Interviewer: The target is a DUF3870 domain-containing protein from Bacillota, possibly just one domain of it.

Target sequence: MTQAPQSSKLGHRTATGVISVKYESAYFCGYAKLPSALPTTVTNSGLTLGLLLELETGTILDASVTLLSELAIKMVKSYVIGKNIVDDYESISQEVLYRHQGVAAKPIIKALTDIRRAYIEYMEKNSFFLRS

Starting antibody Fv: VH: DVQLQESGPSLVKPSQTLSLTCSVTGDSITLYRWSWIRKFPGNRLEYMGFVLGKAITGYNPSLKSRISITRDTSKNQYYLDLNSVTTEDTATYYCANKGLEYWGQGTLVTVSA VL: DIVLTQSPATLSVTPGNSVSLSCRASQSVYRNLHWYQQKSHESPRLLIKYASTLQSGIPSRFSGSGSGTDFTLSINSVETEDFGMYFCQQSYKGIRTFGGGTKLEIK

Predicted starting complex, target first:
Amino acid sequence: MTQAPQSSKLGHRTATGVISVKYESAYFCGYAKLPSALPTTVTNSGLTLGLLLELETGTILDASVTLLSELAIKMVKSYVIGKNIVDDYESISQEVLYRHQGVAAKPIIKALTDIRRAYIEYMEKNSFFLRS
Amino acid sequence: DVQLQESGPSLVKPSQTLSLTCSVTGDSITLYRWSWIRKFPGNRLEYMGFVLGKAITGYNPSLKSRISITRDTSKNQYYLDLNSVTTEDTATYYCANKGLEYWGQGTLVTVSA
Amino acid sequence: DIVLTQSPATLSVTPGNSVSLSCRASQSVYRNLHWYQQKSHESPRLLIKYASTLQSGIPSRFSGSGSGTDFTLSINSVETEDFGMYFCQQSYKGIRTFGGGTKLEIK
């Protein structure tokens, strides 16, 4: 969570005088292992997929992935940016399987699954908190 | 193959609560966004809101605190409650999944004395 | 809320001719603009997702274009089965909203 709240300076009254900062987006990431049957040139054994999500909707605003190839990074960004982490999960997964040929396809989907779960859990926790 | 079916009363009196059920077959409601949309006379569509996960909801501000969308995973159903209805709530009500790819057939609800 | 303005409200066309339907957003929705067809007594049908992605089972005479605030649905060589209502819908920010619709009718 990339929060810069004014509340860190002051104690807040619960009913009045509270200045609440509502963030519109947050960073979510997922991790997956790459296959370990390695040539001598492998530089990392894991994959981190990062998504900047619009919190209210689940829209994917931006993405990062720890792959070495700039082309591979560009392709992964093209599968996800603009899509919805909840509503488009299946179609993104299908696109990755068909268009991302290589050892990273299933790791990307695993990381995506973790992000979807984390987003839902985050929203349930924060929605519940606001109601109490 | 996902199918959605709306059910509930076709006539509701003003000031009462309009209650509808969406029954889902061919998929579990636990993982996706499940929405209610209505179409007014004159062909205007209005997105009403959704339920996602255990407790995540999002409602159209125009409906404010009159609307409640809930679910029952054991029945694979989700529900619309719209309080304090007026004749202006007369519409065809639809349930729909995820990014609104699959819709129910719709149910006309008339609000009349 | 993001307001979607569709024009024209009614479009009369002779089958075989091509048409374009406009949807304008009150603020940028990037490519998060979708098109639906609704015929009498039917539920809306998704035609185009994310401005230009034709959905499975939709005839190739339908196409979509645009980004940001201005979007177009095009129908090449309109067929009699194409008459009905067409709605745009945004999913970029806030509550989802629909345009007011364009009625496509026989001339």

Where is the site?

Designer: It spans helices and loops, with an acidic stretch at D87, D88 and E90 and hydrophobic side chains such as V86, I120 and M123. Antibody residues are marked heavy or light, numbered sequentially along each chain; unmarked residues are the target's. Every structure and binding effect here is computed rather than measured.

Interviewer: Heavy A55, in CDR-H2, grazes E124 and R131. Does heavy A55->R improve the fit?

Designer: No, predicted binding is unchanged. Arginine only brushes E124 and S127, forming no salt bridge. The starting design remains our baseline.

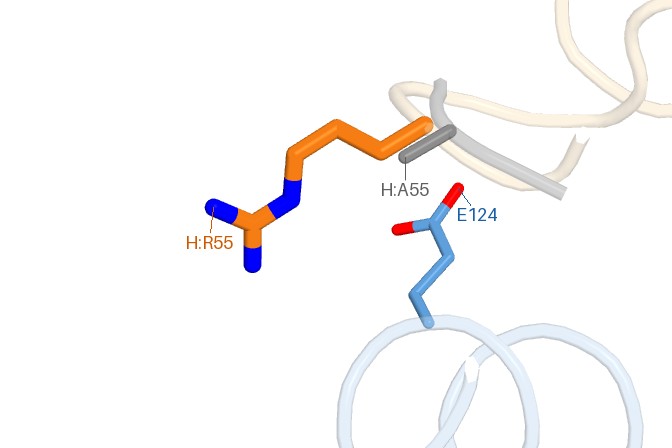
Heavy A55->R near E124, with the old side chain gray, the new one orange and target residues blue. In every panel, a dashed line is a polar contact in that particular model; some don't hold up in repeat predictions, and the text doesn't count them.

Interviewer: Heavy R33 forms a salt bridge with D87 and a hydrogen bond to T57's backbone. Light Y50 lies against K83 and D88, hydrogen-bonding to the latter, while light Y92 skims the region around T57. Does heavy R33->S + light Y50->A + light Y92->T hurt?

Designer: Yes, predicted binding falls sharply, and the model cannot place the antibody reliably. Shrinking these side chains probably removes important anchors, though no single mutation can be blamed.

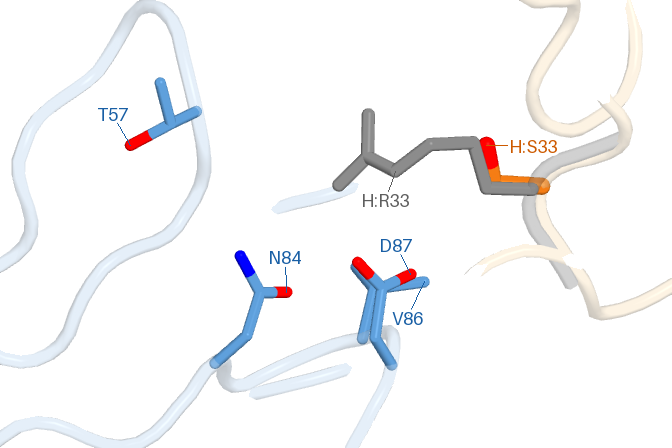
Heavy R33->S, laid onto the earlier pose, with T57, N84, V86 and D87.

Interviewer: Heavy L31's backbone hydrogen-bonds to R116, heavy A55 is peripheral, and light R96 pairs with D87. Claim: heavy L31->A + heavy A55->M + light R96->K beats the baseline. Agree?

Designer: Disagree; it is predicted to be about equal. Alanine keeps the backbone bond, which needs no particular side chain, and methionine just grazes E124. Lysine loses the D87 salt bridge, apparently a tolerable loss in this combination.

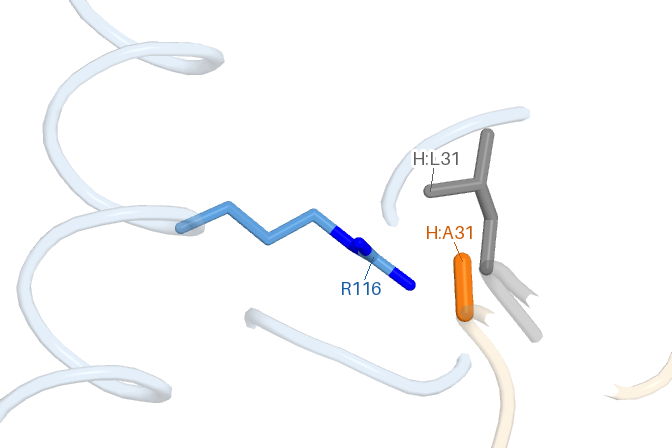
Heavy L31->A beside R116.

Interviewer: Heavy K98, in CDR-H3, rests on D87 and forms a salt bridge with E90. Heavy K98->R: good idea or bad?

Designer: Neither, really. Modelled binding holds steady. Arginine keeps both contacts, suggesting either positive side chain suits this acidic spot.

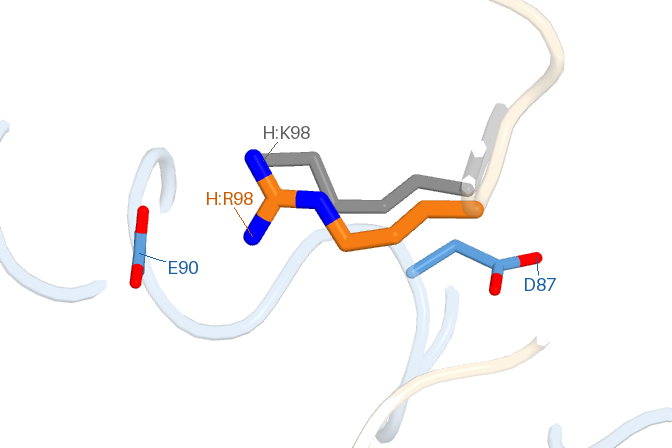
Heavy K98->R with D87 and E90.

Interviewer: Heavy G53 sits at the edge of E124. Does heavy G53->D make a weaker binder?

Designer: No, the prediction is unchanged. Aspartate hardly reaches I120. Next door, heavy K54 trades its backbone bond to E124 for a salt bridge, perhaps an even exchange.

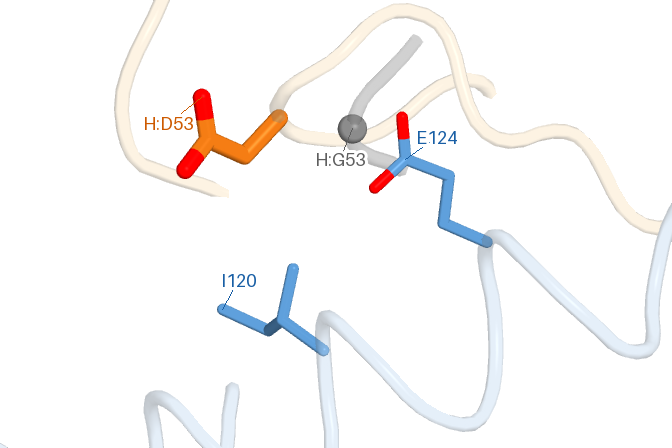
Heavy G53->D near I120 and E124.

Interviewer: Heavy I56, in CDR-H2, sits against I120, M123 and E124. Does heavy I56->F improve complementarity?

Designer: Yes, predicted binding improves. Phenylalanine contacts Y119, M123 and E124, and its broad ring plausibly covers this partly hydrophobic helix face better. This becomes the baseline.

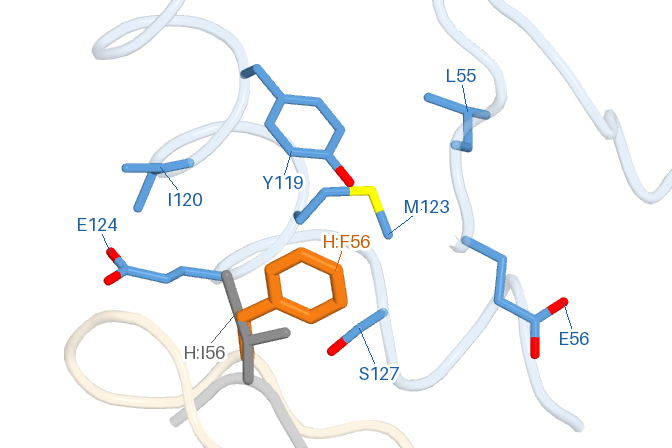
Heavy I56->F among L55, E56, Y119, I120, M123, E124 and S127.

Interviewer: Heavy I29, in CDR-H1, has no lasting contact with the target. Does heavy I29->L hurt?

Designer: No, computed binding is essentially the same. Leucine also stays clear of the target, so this conservative swap probably matters little.

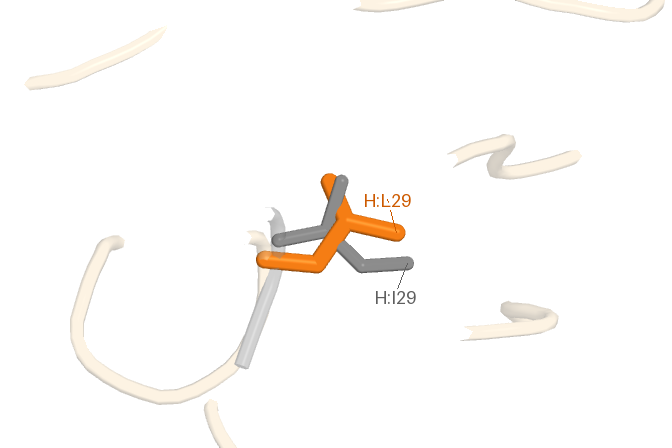
Heavy I29->L, with no target residue close enough to draw.

Interviewer: Heavy K54 hydrogen-bonds to E124 through its backbone. Claim: heavy K54->R binds better. Agree?

Designer: Disagree; the prediction is about level. Arginine keeps the same bond, as expected for a main-chain interaction, and adds no salt bridge.

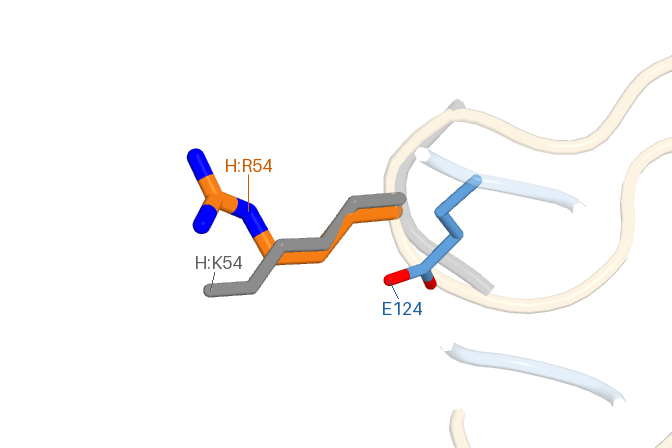
Heavy K54->R beside E124.

Interviewer: Light G94, in CDR-L3, only skirts E54, E56 and T57. Is light G94->A a good idea?

Designer: Good idea; predicted affinity rises. Alanine nestles against E56 and makes a backbone hydrogen bond to it. Replacing flexible glycine may also steady the loop. Some contacts shift elsewhere, with heavy F56 leaving Y119. This is the new baseline.

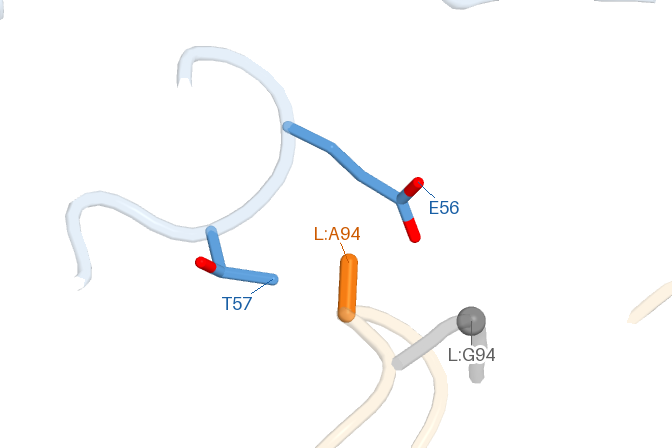
Light G94->A with E56 and T57, the old binder laid onto the new pose.

Interviewer: Heavy W34 and heavy G58 make no consistent target contact, while heavy K98 pairs with E90. Does heavy W34->H + heavy G58->R + heavy K98->R weaken binding?

Designer: No, it is predicted to strengthen it, and all three carry forward. Heavy R58 forms a salt bridge with E56, hydrogen-bonds to S127's backbone and lies along S127 and R131. Heavy H34 stays off the target, heavy R98 only brushes D87 and E90, and light A94 loses its hydrogen bond. The new reach of heavy R58 is a tempting explanation, but the mutations arrive together.

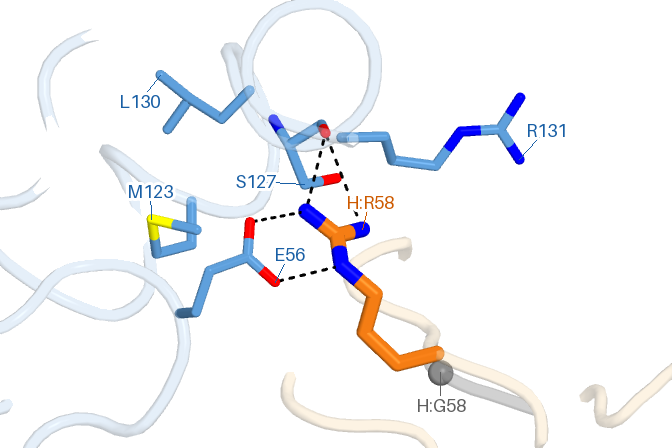
Heavy G58->R with E56, M123, S127, L130 and R131.

Interviewer: Heavy R58 has those contacts, heavy A55 grazes E124 and S127, and light Y92 grazes E54 and T57. Does heavy A55->R + heavy R58->G + light Y92->R improve the interface?

Designer: No, modelled binding is unchanged. Position 58 of the heavy chain loses its contacts and heavy R55 stays peripheral, but light R92 pairs with E54 and light A94 regains its bond to E56. Either these compensate, or heavy R58 matters less than its contacts suggest.

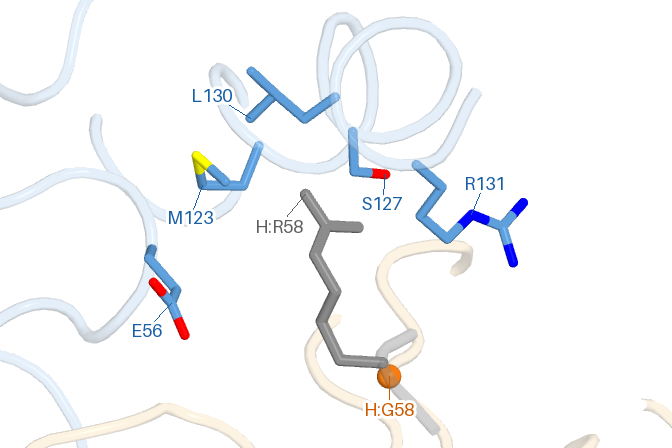
Heavy R58->G with E56, M123, S127, L130 and R131.

Interviewer: In the baseline, light A94 now just brushes E56 and T57. Does light A94->N hurt?

Designer: No, predicted binding stays much the same. Asparagine hydrogen-bonds to E56's backbone and side chain and leans on T57. The extra bonds may only repay the cost of displacing water. Alanine stays.

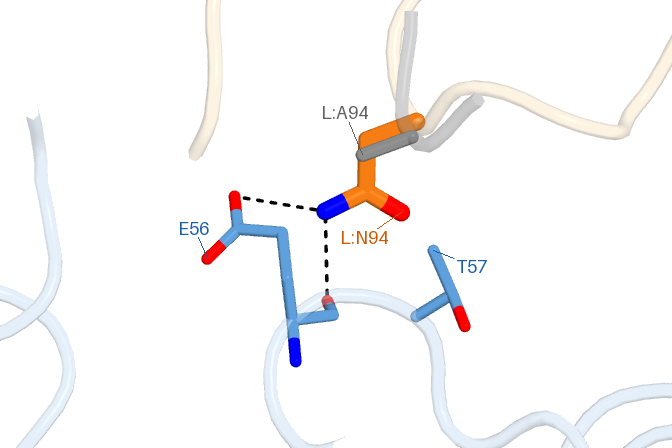
Light A94->N with E56 and T57.

Interviewer: Light K49, a framework residue, forms a salt bridge with D88. Claim: light K49->T is the better binder. Agree?

Designer: Disagree; they are about equal in the prediction. Threonine loses the contact, so that bridge seems to contribute little, perhaps because light Y50 already engages D88.

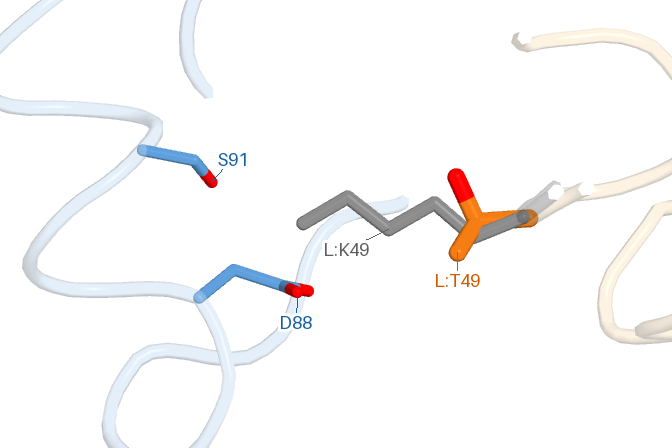
Light K49->T near D88 and S91.

Interviewer: Heavy K54 now rests on E124 as well as bonding through its backbone. Heavy K54->H: good or bad?

Designer: Neither; expected affinity holds. Histidine keeps both contacts. With lysine, arginine and histidine all comparable, the backbone is probably what counts here.

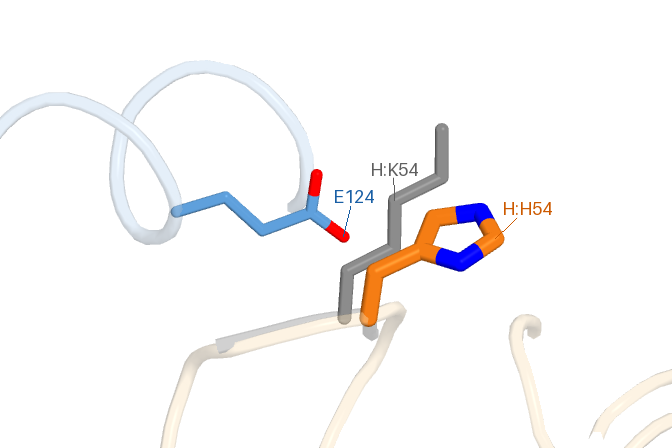
Heavy K54->H beside E124.

Interviewer: Light Y92 makes only glancing contact with E54 and T57. Does light Y92->R alone give a weaker binder?

Designer: No, predicted binding is unchanged, despite a new salt bridge to E54. Since it brings no gain alone, that bridge is doubtful compensation for losing heavy R58 earlier.

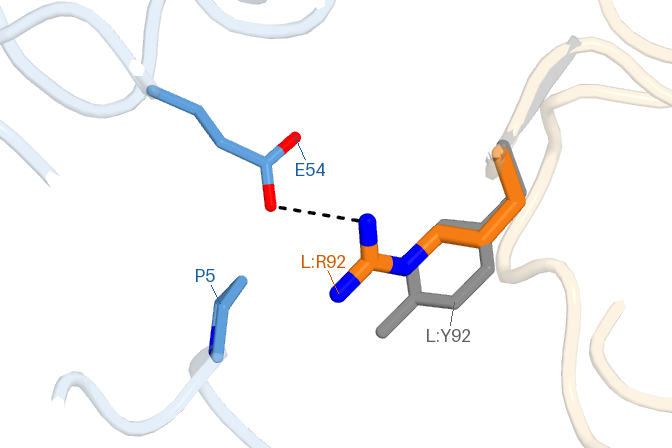
Light Y92->R near P5 and E54.

Interviewer: Heavy L52, in CDR-H2, packs against V86 and I120. Does heavy L52->E improve the fit?

Designer: No, predicted binding is far worse. The antibody adopts a different pose, with the glutamate paired to R116. A charge is probably too costly to bury against those hydrophobic side chains.

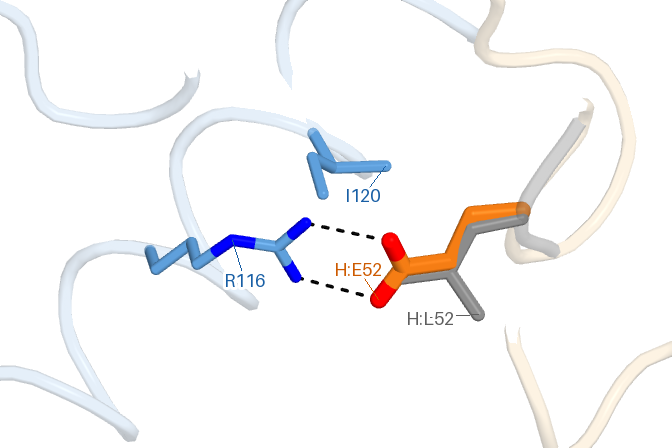
Heavy L52->E with R116 and I120, the old binder laid onto the new pose.

Interviewer: Which design is best overall?

Designer: The one carrying heavy W34->H + heavy I56->F + heavy G58->R + heavy K98->R + light G94->A. It is predicted to bind far better than the start, with a confidently modelled interface.

Final sequence: VH: DVQLQESGPSLVKPSQTLSLTCSVTGDSITLYRHSWIRKFPGNRLEYMGFVLGKAFTRYNPSLKSRISITRDTSKNQYYLDLNSVTTEDTATYYCANRGLEYWGQGTLVTVSA VL: DIVLTQSPATLSVTPGNSVSLSCRASQSVYRNLHWYQQKSHESPRLLIKYASTLQSGIPSRFSGSGSGTDFTLSINSVETEDFGMYFCQQSYKAIRTFGGGTKLEIK

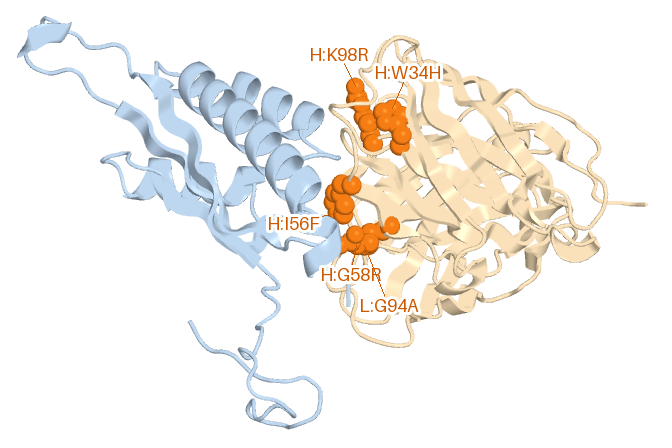
The final complex, target pale blue and binder pale orange, with side chains that differ from the start as orange spheres.

Interviewer: So what does this target want?

Designer: The predictions favor hydrophobic contact from CDR-H2: leucine at heavy 52 against V86 and I120, and phenylalanine at heavy 56, finally lying on M123 and S127. They favor alanine over glycine at light 94, where asparagine does about as well.

The best model meets D87 with heavy R33 and light R96, and K83 and D88 with light Y50. It also reaches E56 through heavy R58, though that residue's own contribution is uncertain. Heavy 31 and heavy 54 bond through their backbones and tolerate the substitutions tried.

The predictions argue against an acidic residue at heavy 52, and against shrinking heavy R33, light Y50 and light Y92 together. They also give little reason to chase salt bridges for their own sake: adding one at E54 or removing one at D88 leaves computed binding about where it was.